# Design review: a minibinder against a halobacterial site-specific integrase

The target was a site-specific integrase from Halobacteria, possibly a single domain of it, and the binder was an 87-residue miniprotein.

Target sequence: MVGRELEPITPEDAIDWYLEHRRDELRTATRRTHRSALNIFHDWTEEAGIADLNDLRGRGLVAFKTWRKSETDINTVSLNGTLAVIQRFLRFCETIDAVEEDLADRVPLPNVPPNEEVRTDVPEDDAVEAIRSFYHRFEYASRRHAQFELVAEVGIRLGALRAVDLDDLETEEAVIHLQHRPESSDAYGTPLKNGADGERIINIPPELVDLLQAYIDHHRHDVTDKFDRDPLFTTTNGRISTTTIRRDFYKLSRPCEYASECPHDREIADCDAAQNAEAANCPSSFSTHPLRKWAIMSQLDAGLPKELLSDRVDVSVPVLDKHYDQRTEERKSRRRREALEASMSQYAMTDGGQPVDEDDG

Starting design: SKEDEILEKMEEILDAYLKAFNLSEEKRKDVLEDFEYIYRKFIKQRYKTVNLYLLLYNENGDKAMFHIKLKRKGKKIIFTIRVKEHR

The predicted pose of the binder on its target:
């Protein structure tokens, strides 16, 4: 089985070929991440004296892992990310006969089974748009609506949503200033997850400015927090809590709320989740985090550069690459299934399955 | 039906508010349709409270937030309309 003739190629030439091969499959930021990891691998091949990938064996891959760990204080997550890119590169090298068959399988990655229990940590596009349409039409600028739209348009974290003050919103410039304000107590202050490093200016569309202004004018409770600040999102008692934000999101994300239907075979009139008391008991309901992931992916799909999005949502480019790669593969699979189903229906109507309601005798 | 009779009375009251705000006939029909949807949801699914928040623009370009609320109190339904104009 083994023994096919290998084609000589330098590591540099193979890497260039790989990145060109993947040009249409990878977004710009992903290609930069892959290039960075492969440049590290290239540096190692020069130190190891590997001028031709034909000489690369599984022993070399173990040596690379050891070398990378000794060269820097690289953490395990970053090391495994580099090794995953190298594995993808080596699968390409197998297809061009530059390395032995199955060499990519010998990359010393940890054998961690994928987390396969749950499917949807990210809401479907149709669900998000149905929620948006319901609140725009029936509960315009309510606290639920304003919180939903801010997360869906931007993708900010729960703590950042709670942290916004009235003074942080500049309506003429259409921006929100996210500020780290831990005060003397994290419980009552408004820290950002990454502290001062998470401070940033977020551009928002004019429609969201209008929505937030309507919320302020018509729904917001005019109260201060314990530090005499004016929060954007309030209850009668002051600055909204993270617990209340989570409850708002569980309530707004129920299909009985925004679509008057239940996909779980429950009677809405008798459902404790439908009547607001236990909204989190609805299997379809979600907190802010799933919507943030949806917003991140939606902005990537719209073509927002990953470097800009990384700053906007305070997430590293490698994390954005991982989320985007997963979503793109899911969408491709779904689109292929839909196309097959449409094609098969057309075939059944015209050739293979007698016309559905026609009298062909 | 009694349900339909109650809806008709509530719509008559709501339409009077919409007319007083100088909302076009087409927009009044849209608002009444939206109200009927919320009313039917409230009755059929036995919610304790439902709300309708509409930002409406009249023929003069004025805008106002209409808050229409249905609430169960014992065996009664409390129907309220509040209008807050932008100044």
């Amino acid at each position: 089985m083994v023994g096919r003739e290998l084609e000589p190629i330098t590591p540099e030439d193979a890497i260039d070929w790989y990145l060109e091969h993947r040009r249409d499959e990878l977004r710009t930021a992903t290609r930069r991440t892959h290039r960075s990891a492969l440049n590290i691998f290239h540096d190692w091949t020069e130190e190891a004296g590997i001028a031709d990938l034909n000489d690369l064996r599984g022993r070399g891959l173990v040596a690379f892992k050891t070398w990378r760990k000794s060269e820097t204080d690289i953490n395990t997550v970053s090391l495994n990310g580099t090794l995953a890119v190298i594995q993808r590169f080596l699968r390409f090298c197998e297809t061009i006969d530059a390395v032995e068959e199955d060499l990519a399988d010998r990359v010393p990655l940890p054998n961690v089974p994928p987390n396969e229990e749950v499917r949807t940590d990210v809401p479907e596009d149709d669900a998000v748009e149905a929620i948006r349409s319901f609140y725009h039409r029936f509960e315009y600028a309510s606290r639920r609506h304003a919180q939903f739209e801010l997360v869906a348009e931007v993708g900010i974290r729960l703590g950042a949503l709670r942290a916004v003050d009235l003074d942080d919103l500049e309506t003429e410039e259409a921006v929100i200033h996210l500020q780290h304000r831990p005060e003397s107590s994290d419980a009552y202050g408004t820290p950002l997850k990454n502290g001062a490093d998470g401070e940033r200016i977020i551009n928002i569309p004019p429609e969201l400015v209008d929505l937030l202004q309507a919320y302020i004018d018509h729904h917001r409770h005019d109260v201060t927090d314990k530090f005499d600040r004016d929060p954007l999102f309030t209850t009668t008692n002051g600055r909204i809590s993270t617990t209340t934000i989570r409850r708002d999101f569980y309530k707004l994300s129920r299909p009985c709320e925004y679509a008057s239907e239940c996909p779980h075979d429950r009677e809405i009139a008798d459902c404790d989740a439908a009547q607001n008391a236990e909204a989190a008991n609805c299997p379809s309901s979600f907190s802010t985090h799933p919507l943030r992931k949806w917003a991140i992916m939606s902005q990537l799909d719209a073509g927002l550069p990953k470097e800009l999005l990384s700053d906007r949502v305070d997430v590293s480019v490698p994390v954005l690459d991982k989320h985007y790669d997963q979503r793109t593969e899911e969408r491709k699979s779904r689109r292929r299934r839909e196309a097959l189903e449409a094609s098969m229906s057309q075939y059944a109507m015209t050739d293979g399955g007698q016309p559905v309601d026609e009298d062909d005798g | 039906s009694k349900e339909d009779e109650i809806l008709e009375k509530m719509e008559e009251i709501l339409d009077a508010y919409l007319k007083a705000f100088n909302l076009s006939e087409e927009k009044r029909k849209d608002v009444l349709e939206d109200f009927e949807y919320i009313y039917r949801k409230f009755i059929k699914q036995r919610y304790k409270t439902v709300n309708l928040y509409l930002l409406l623009y009249n023929e003069n370009g004025d805008k106002a937030m209409f808050h229409i609320k249905l609430k169960r109190k014992g065996k009664k339904i409390i129907f309220t309309i509040r209008v807050k104009e932008h100044r």

All structures and effects described here came from computation, and none was measured experimentally.

The starting design sat on the target with its second helix, the following loop and three strands. Binder Asp34, Tyr37, Ile38 and Leu52 surrounded target Phe138, while binder Asp34, Lys41 and Arg46 formed salt bridges with target Arg137, Glu257 and Asp270, respectively. On the first strand, binder Tyr53 paired its backbone with that of target Phe138 and Tyr140. On the other strands, binder Met65, Lys84 and His86 lay against target His218.

Each new design was made from the working design, the best one up to that point.

## The loop, third strand and second helix

The first design carried Arg46Thr + His86Ser. In the binder's loop, Arg46 had rested on target Ala269 and paired with Asp270; on its third strand, His86 had touched target Asp217 and His218. Predicted binding was reduced, and the starting design was retained. Thr46 only grazed target Ala269, as Ser86 did target His218. Both shorter side chains gave up contacts, so either could have caused the loss.

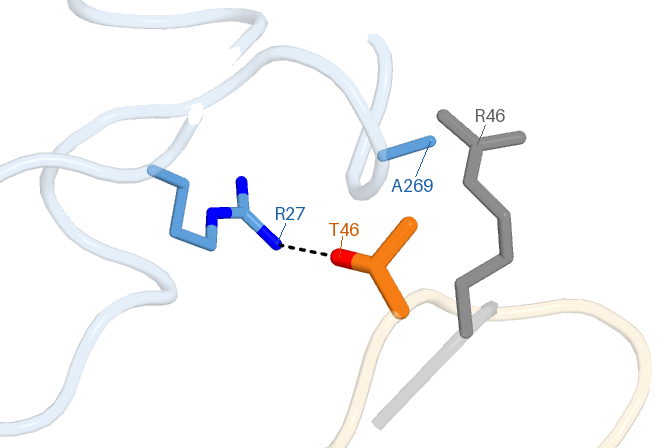
Arg46Thr near target Arg27 and Ala269, with the old binder overlaid on the new pose, the old side chain gray, the new one orange and target residues blue. The close-ups each come from a single predicted structure, whose polar contacts are dashed; only those that persist from model to model count as bonds in the text.

Lys41His changed a second-helix lysine that had made both a salt bridge and a hydrogen bond to target Glu257, the latter to its backbone. Predicted affinity fell sharply, and the edit was dropped. The variant could not be placed reliably on the target. Histidine, shorter and mostly neutral, probably lacked the reach and charge to replace lysine.

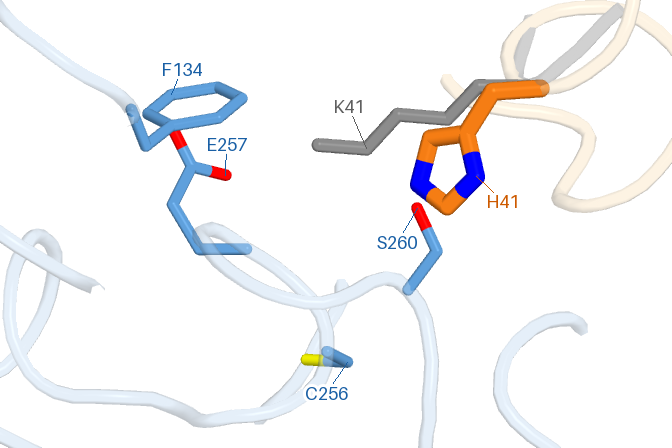
Lys41His overlaid on the earlier pose, with target Phe134, Cys256, Glu257 and Ser260.

Asp34His + Tyr37Gln altered two residues of the same helix that had lain against target Phe138. Asp34 had also paired with target Arg137, and Tyr37 had hydrogen-bonded to target Ser260. This design scored far below the starting design and was set aside. No dependable pose emerged. Losing an acid and an aromatic ring together plausibly undermined the patch, though their shares could not be separated.

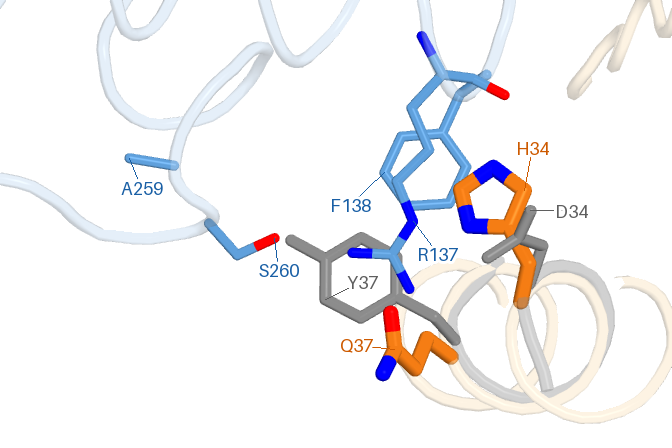
Asp34His + Tyr37Gln overlaid on the earlier pose, with target Arg137, Phe138, Ala259 and Ser260.

## The strands and the helix beside them

On the second strand, Met65Phe replaced a methionine that had touched target His218. Predicted affinity rose, and this became the working design. Phe65 lay against both His218 and His219 of the target, although binder Lys84 and His86 lost their contacts with target Asp217. A flat, rigid ring probably covered the histidine pair better than a flexible chain had.

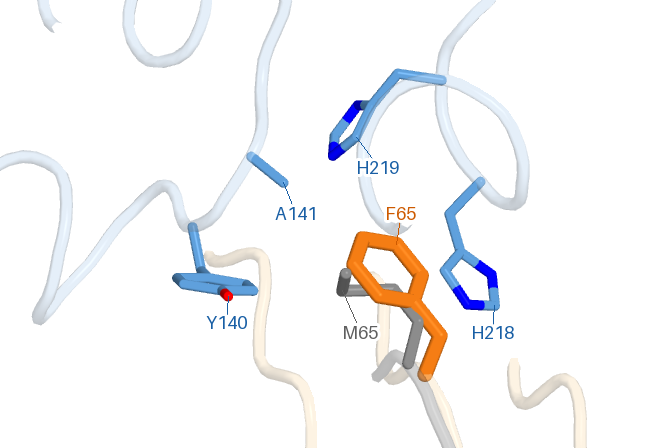
Met65Phe with target Tyr140, Ala141, His218 and His219.

Leu52Asp put an acid on the first strand, where leucine had leaned on target Phe138. Predicted binding was greatly reduced, so leucine stayed. The variant's placement was uncertain, but the likely cost was trading a hydrophobic contact for a charge that would have to shed water beside a nonpolar ring.

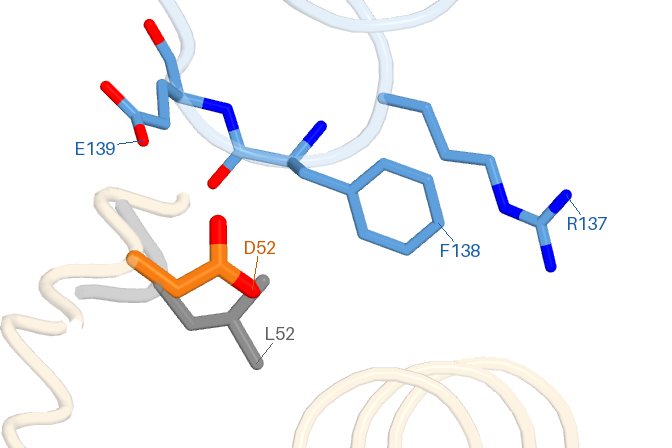
Leu52Asp overlaid on the earlier pose, with target Arg137, Phe138 and Glu139.

Lys41His was then made in the Phe65 background, where the lysine had held its hydrogen bond to the backbone of target Glu257 without the salt bridge. It scored far below the working design and was discarded. His41 touched and hydrogen-bonded to target Ser260 instead, and binder Arg46 lost its hold on target Ala269 and Asp270. The two histidine designs together suggested that reaching Glu257 mattered and that a bond to Ser260 was no substitute.

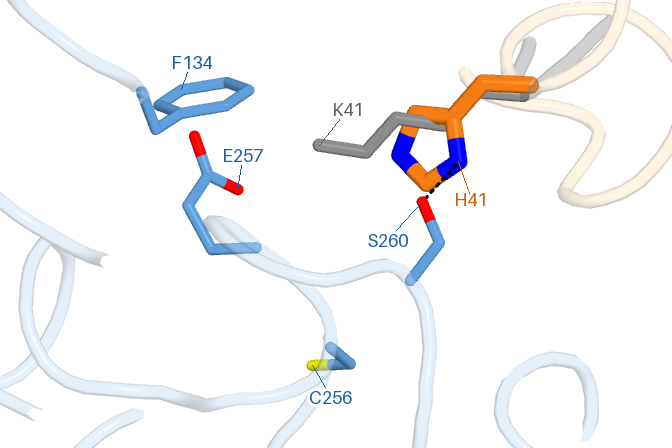
Lys41His with target Phe134, Cys256, Glu257 and Ser260.

Tyr53Val changed the first-strand residue that had paired with the target's backbone and touched target Glu139, Ser142 and His219. Predicted affinity fell, and tyrosine was kept. Val53 preserved the backbone bonds and the Glu139 contact but reached neither Ser142 nor His219. Binder Phe65 gained contacts with target Tyr140, Ala141 and Ala214, which apparently did not make up for the missing ring.

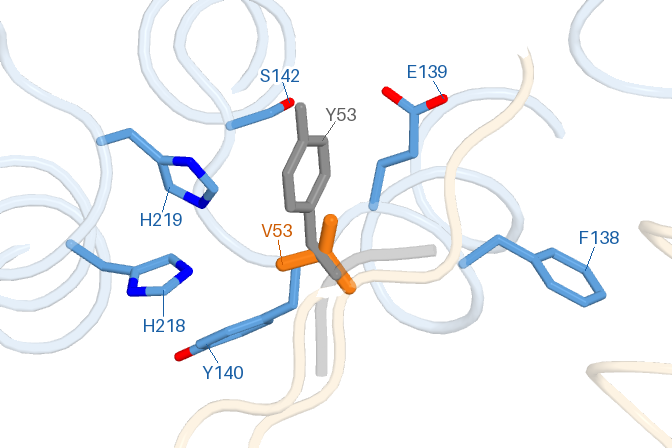
Tyr53Val with target Phe138, Glu139, Tyr140, Ser142, His218 and His219.

Ile38Arg + Tyr53Leu replaced that same tyrosine along with a helix isoleucine that had rested on target Phe138. The pair scored far below the working design and was not carried forward. There was no trustworthy pose to inspect. Arginine may have intruded a charge into the hydrophobic cluster, and leucine, like valine, lacked the ring, but neither edit was tested alone.

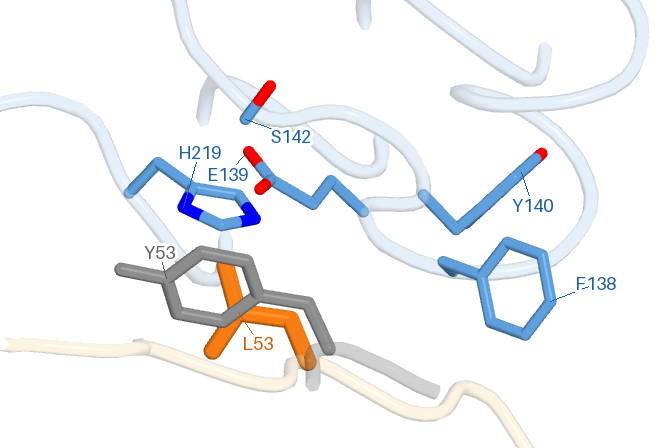
Tyr53Leu overlaid on the earlier pose, with target Phe138, Glu139, Tyr140, Ser142 and His219.

Lys44Leu + His67Trp changed positions on the second helix and second strand, neither of which had made a lasting contact with the target. Predicted binding was improved, and both edits entered the working design. Trp67 lay against target His218 and hydrogen-bonded to its backbone, while Leu44 found no consistent partner. Elsewhere, binder Lys41 regained its salt bridge with target Glu257, and binder Tyr47 and Asn51 met target Ile268 and Glu139, respectively. The contacts made tryptophan a plausible contributor, but the gain could be assigned only to the pair.

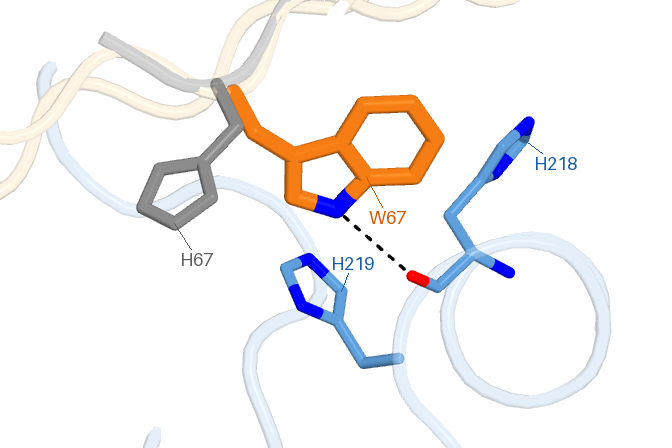
His67Trp with target His218 and His219.

## From the second helix through the loop to the first strand

Asp34Tyr + Gln45Tyr placed two aromatic rings on the helix. Asp34 had paired with target Arg137 and touched Phe138; Gln45 had touched target Ile268 and bonded through its own backbone to Gln275. Predicted affinity fell steeply, and neither edit was kept. The binding pose was left unresolved. Removal of the salt bridge or crowding by either ring could have been responsible.

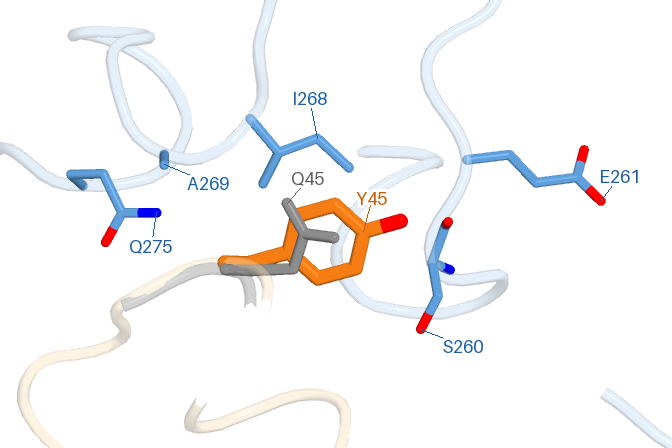
Gln45Tyr overlaid on the earlier pose, with target Ser260, Glu261, Ile268, Ala269 and Gln275.

In the loop, Tyr47Arg replaced a tyrosine that had touched target Ile268 and Gln275 and hydrogen-bonded to the backbone of Cys256. It scored above the working design and took its place. Arg47 formed a salt bridge with target Glu257 and a hydrogen bond to the backbone of Ala274. Binder Lys41 also settled against Glu257, and binder Gln45 gained hydrogen bonds to target Ser260 and the Cys256 backbone. This polar network seemingly outweighed any repulsion from nearby target Arg254.

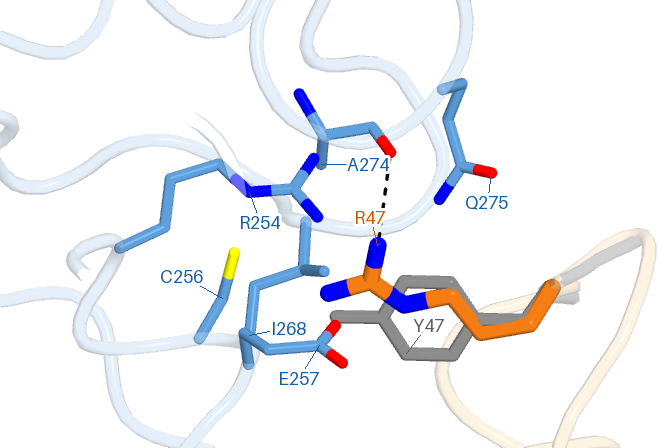
Tyr47Arg with target Arg254, Cys256, Glu257, Ile268, Ala274 and Gln275.

Arg46Gln changed the neighboring loop residue, which had touched target Ala269 and paired with Asp270. Predicted binding was essentially unchanged, and arginine remained. Gln46 kept the Ala269 contact without the salt bridge, suggesting that this charge pair contributed little here. The earlier Arg46Thr + His86Ser loss may therefore have reflected weaker packing at either position, though the background differed.

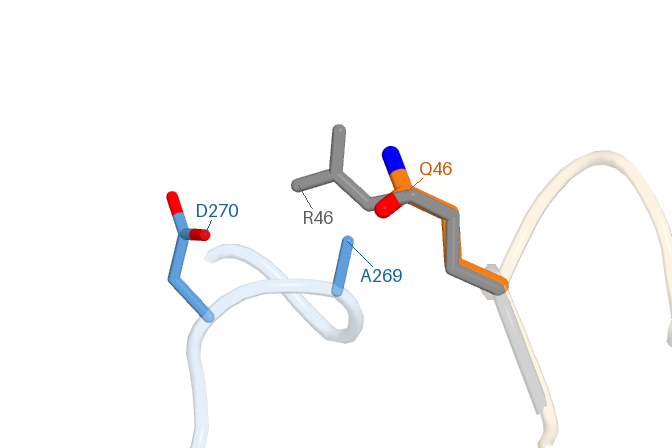
Arg46Gln with target Ala269 and Asp270.

Leu44Phe enlarged a helix residue that by then just brushed target Ala269. The design scored about level with the working design, which kept leucine. Phe44 likewise only skimmed Ala269, and a hydrogen bond to the target's Cys256 backbone passed from binder Gln45 to Arg47. The position probably lay too far out for added bulk to matter.

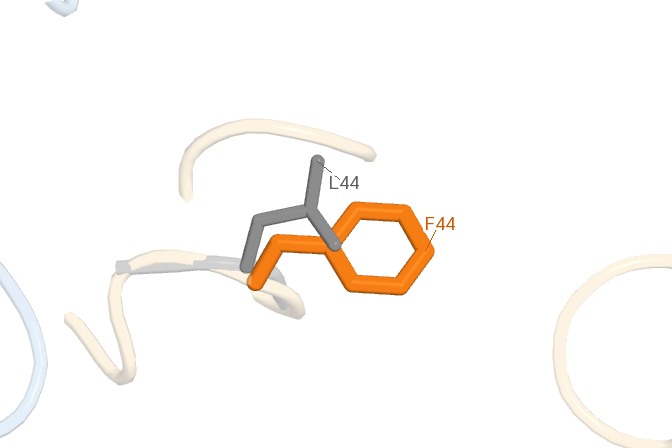
Leu44Phe with the old binder overlaid on the new pose and no target residue near enough to draw.

Asn51Asp changed a first-strand asparagine that had rested against target Glu139. Predicted affinity held roughly steady, and the edit was not adopted. Asp51 sat close to the like charge of Glu139, so the contacts did not explain the lack of a penalty; exposure to solvent may have softened the repulsion.

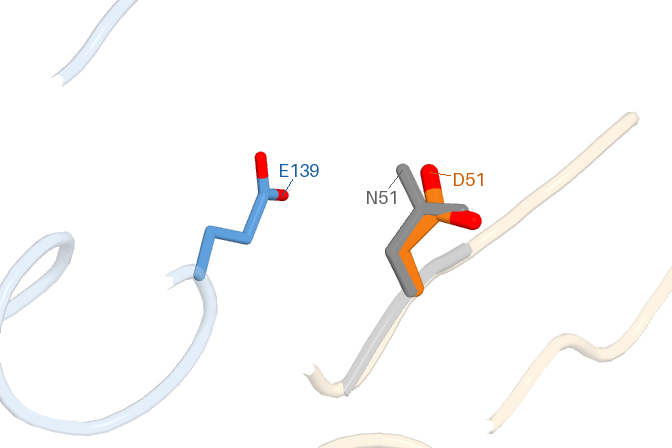
Asn51Asp with target Glu139.

## The whole interface

The best design carried Lys44Leu + Tyr47Arg + Met65Phe + His67Trp. It scored far above the starting design, and its interface was predicted with confidence.

Final design: SKEDEILEKMEEILDAYLKAFNLSEEKRKDVLEDFEYIYRKFILQRRKTVNLYLLLYNENGDKAFFWIKLKRKGKKIIFTIRVKEHR

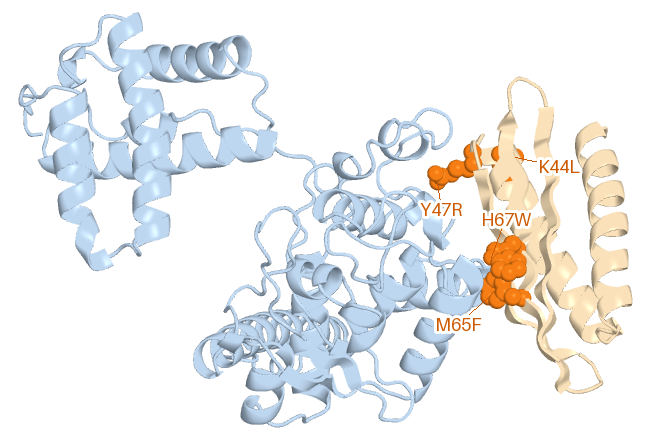
The final complex, with the target pale blue, the binder pale orange and side chains that differ from the start as orange spheres.

The predictions favored a hydrophobic cluster of binder Tyr37, Ile38 and Leu52 around target Phe138, flanked by an acid at binder position 34 for target Arg137. Of these, only Leu52 was tested alone. On the strands they favored large aromatic side chains: Tyr53 over the backbone pairing and Phe65 against target His218 and His219, with Trp67 supported as part of a paired edit. Target Glu257 was best served by long, positive side chains, binder Lys41 and Arg47, with Gln45 hydrogen-bonding nearby.

The predictions argued against aspartate at binder position 52, histidine at 41 and valine at 53. Paired edits also gave reason for caution about replacing Asp34, Tyr37, Ile38 or Gln45, or shortening Arg46 and His86 together. Binder positions 44, 46 and 51 each tolerated a single edit and appeared to offer the most freedom.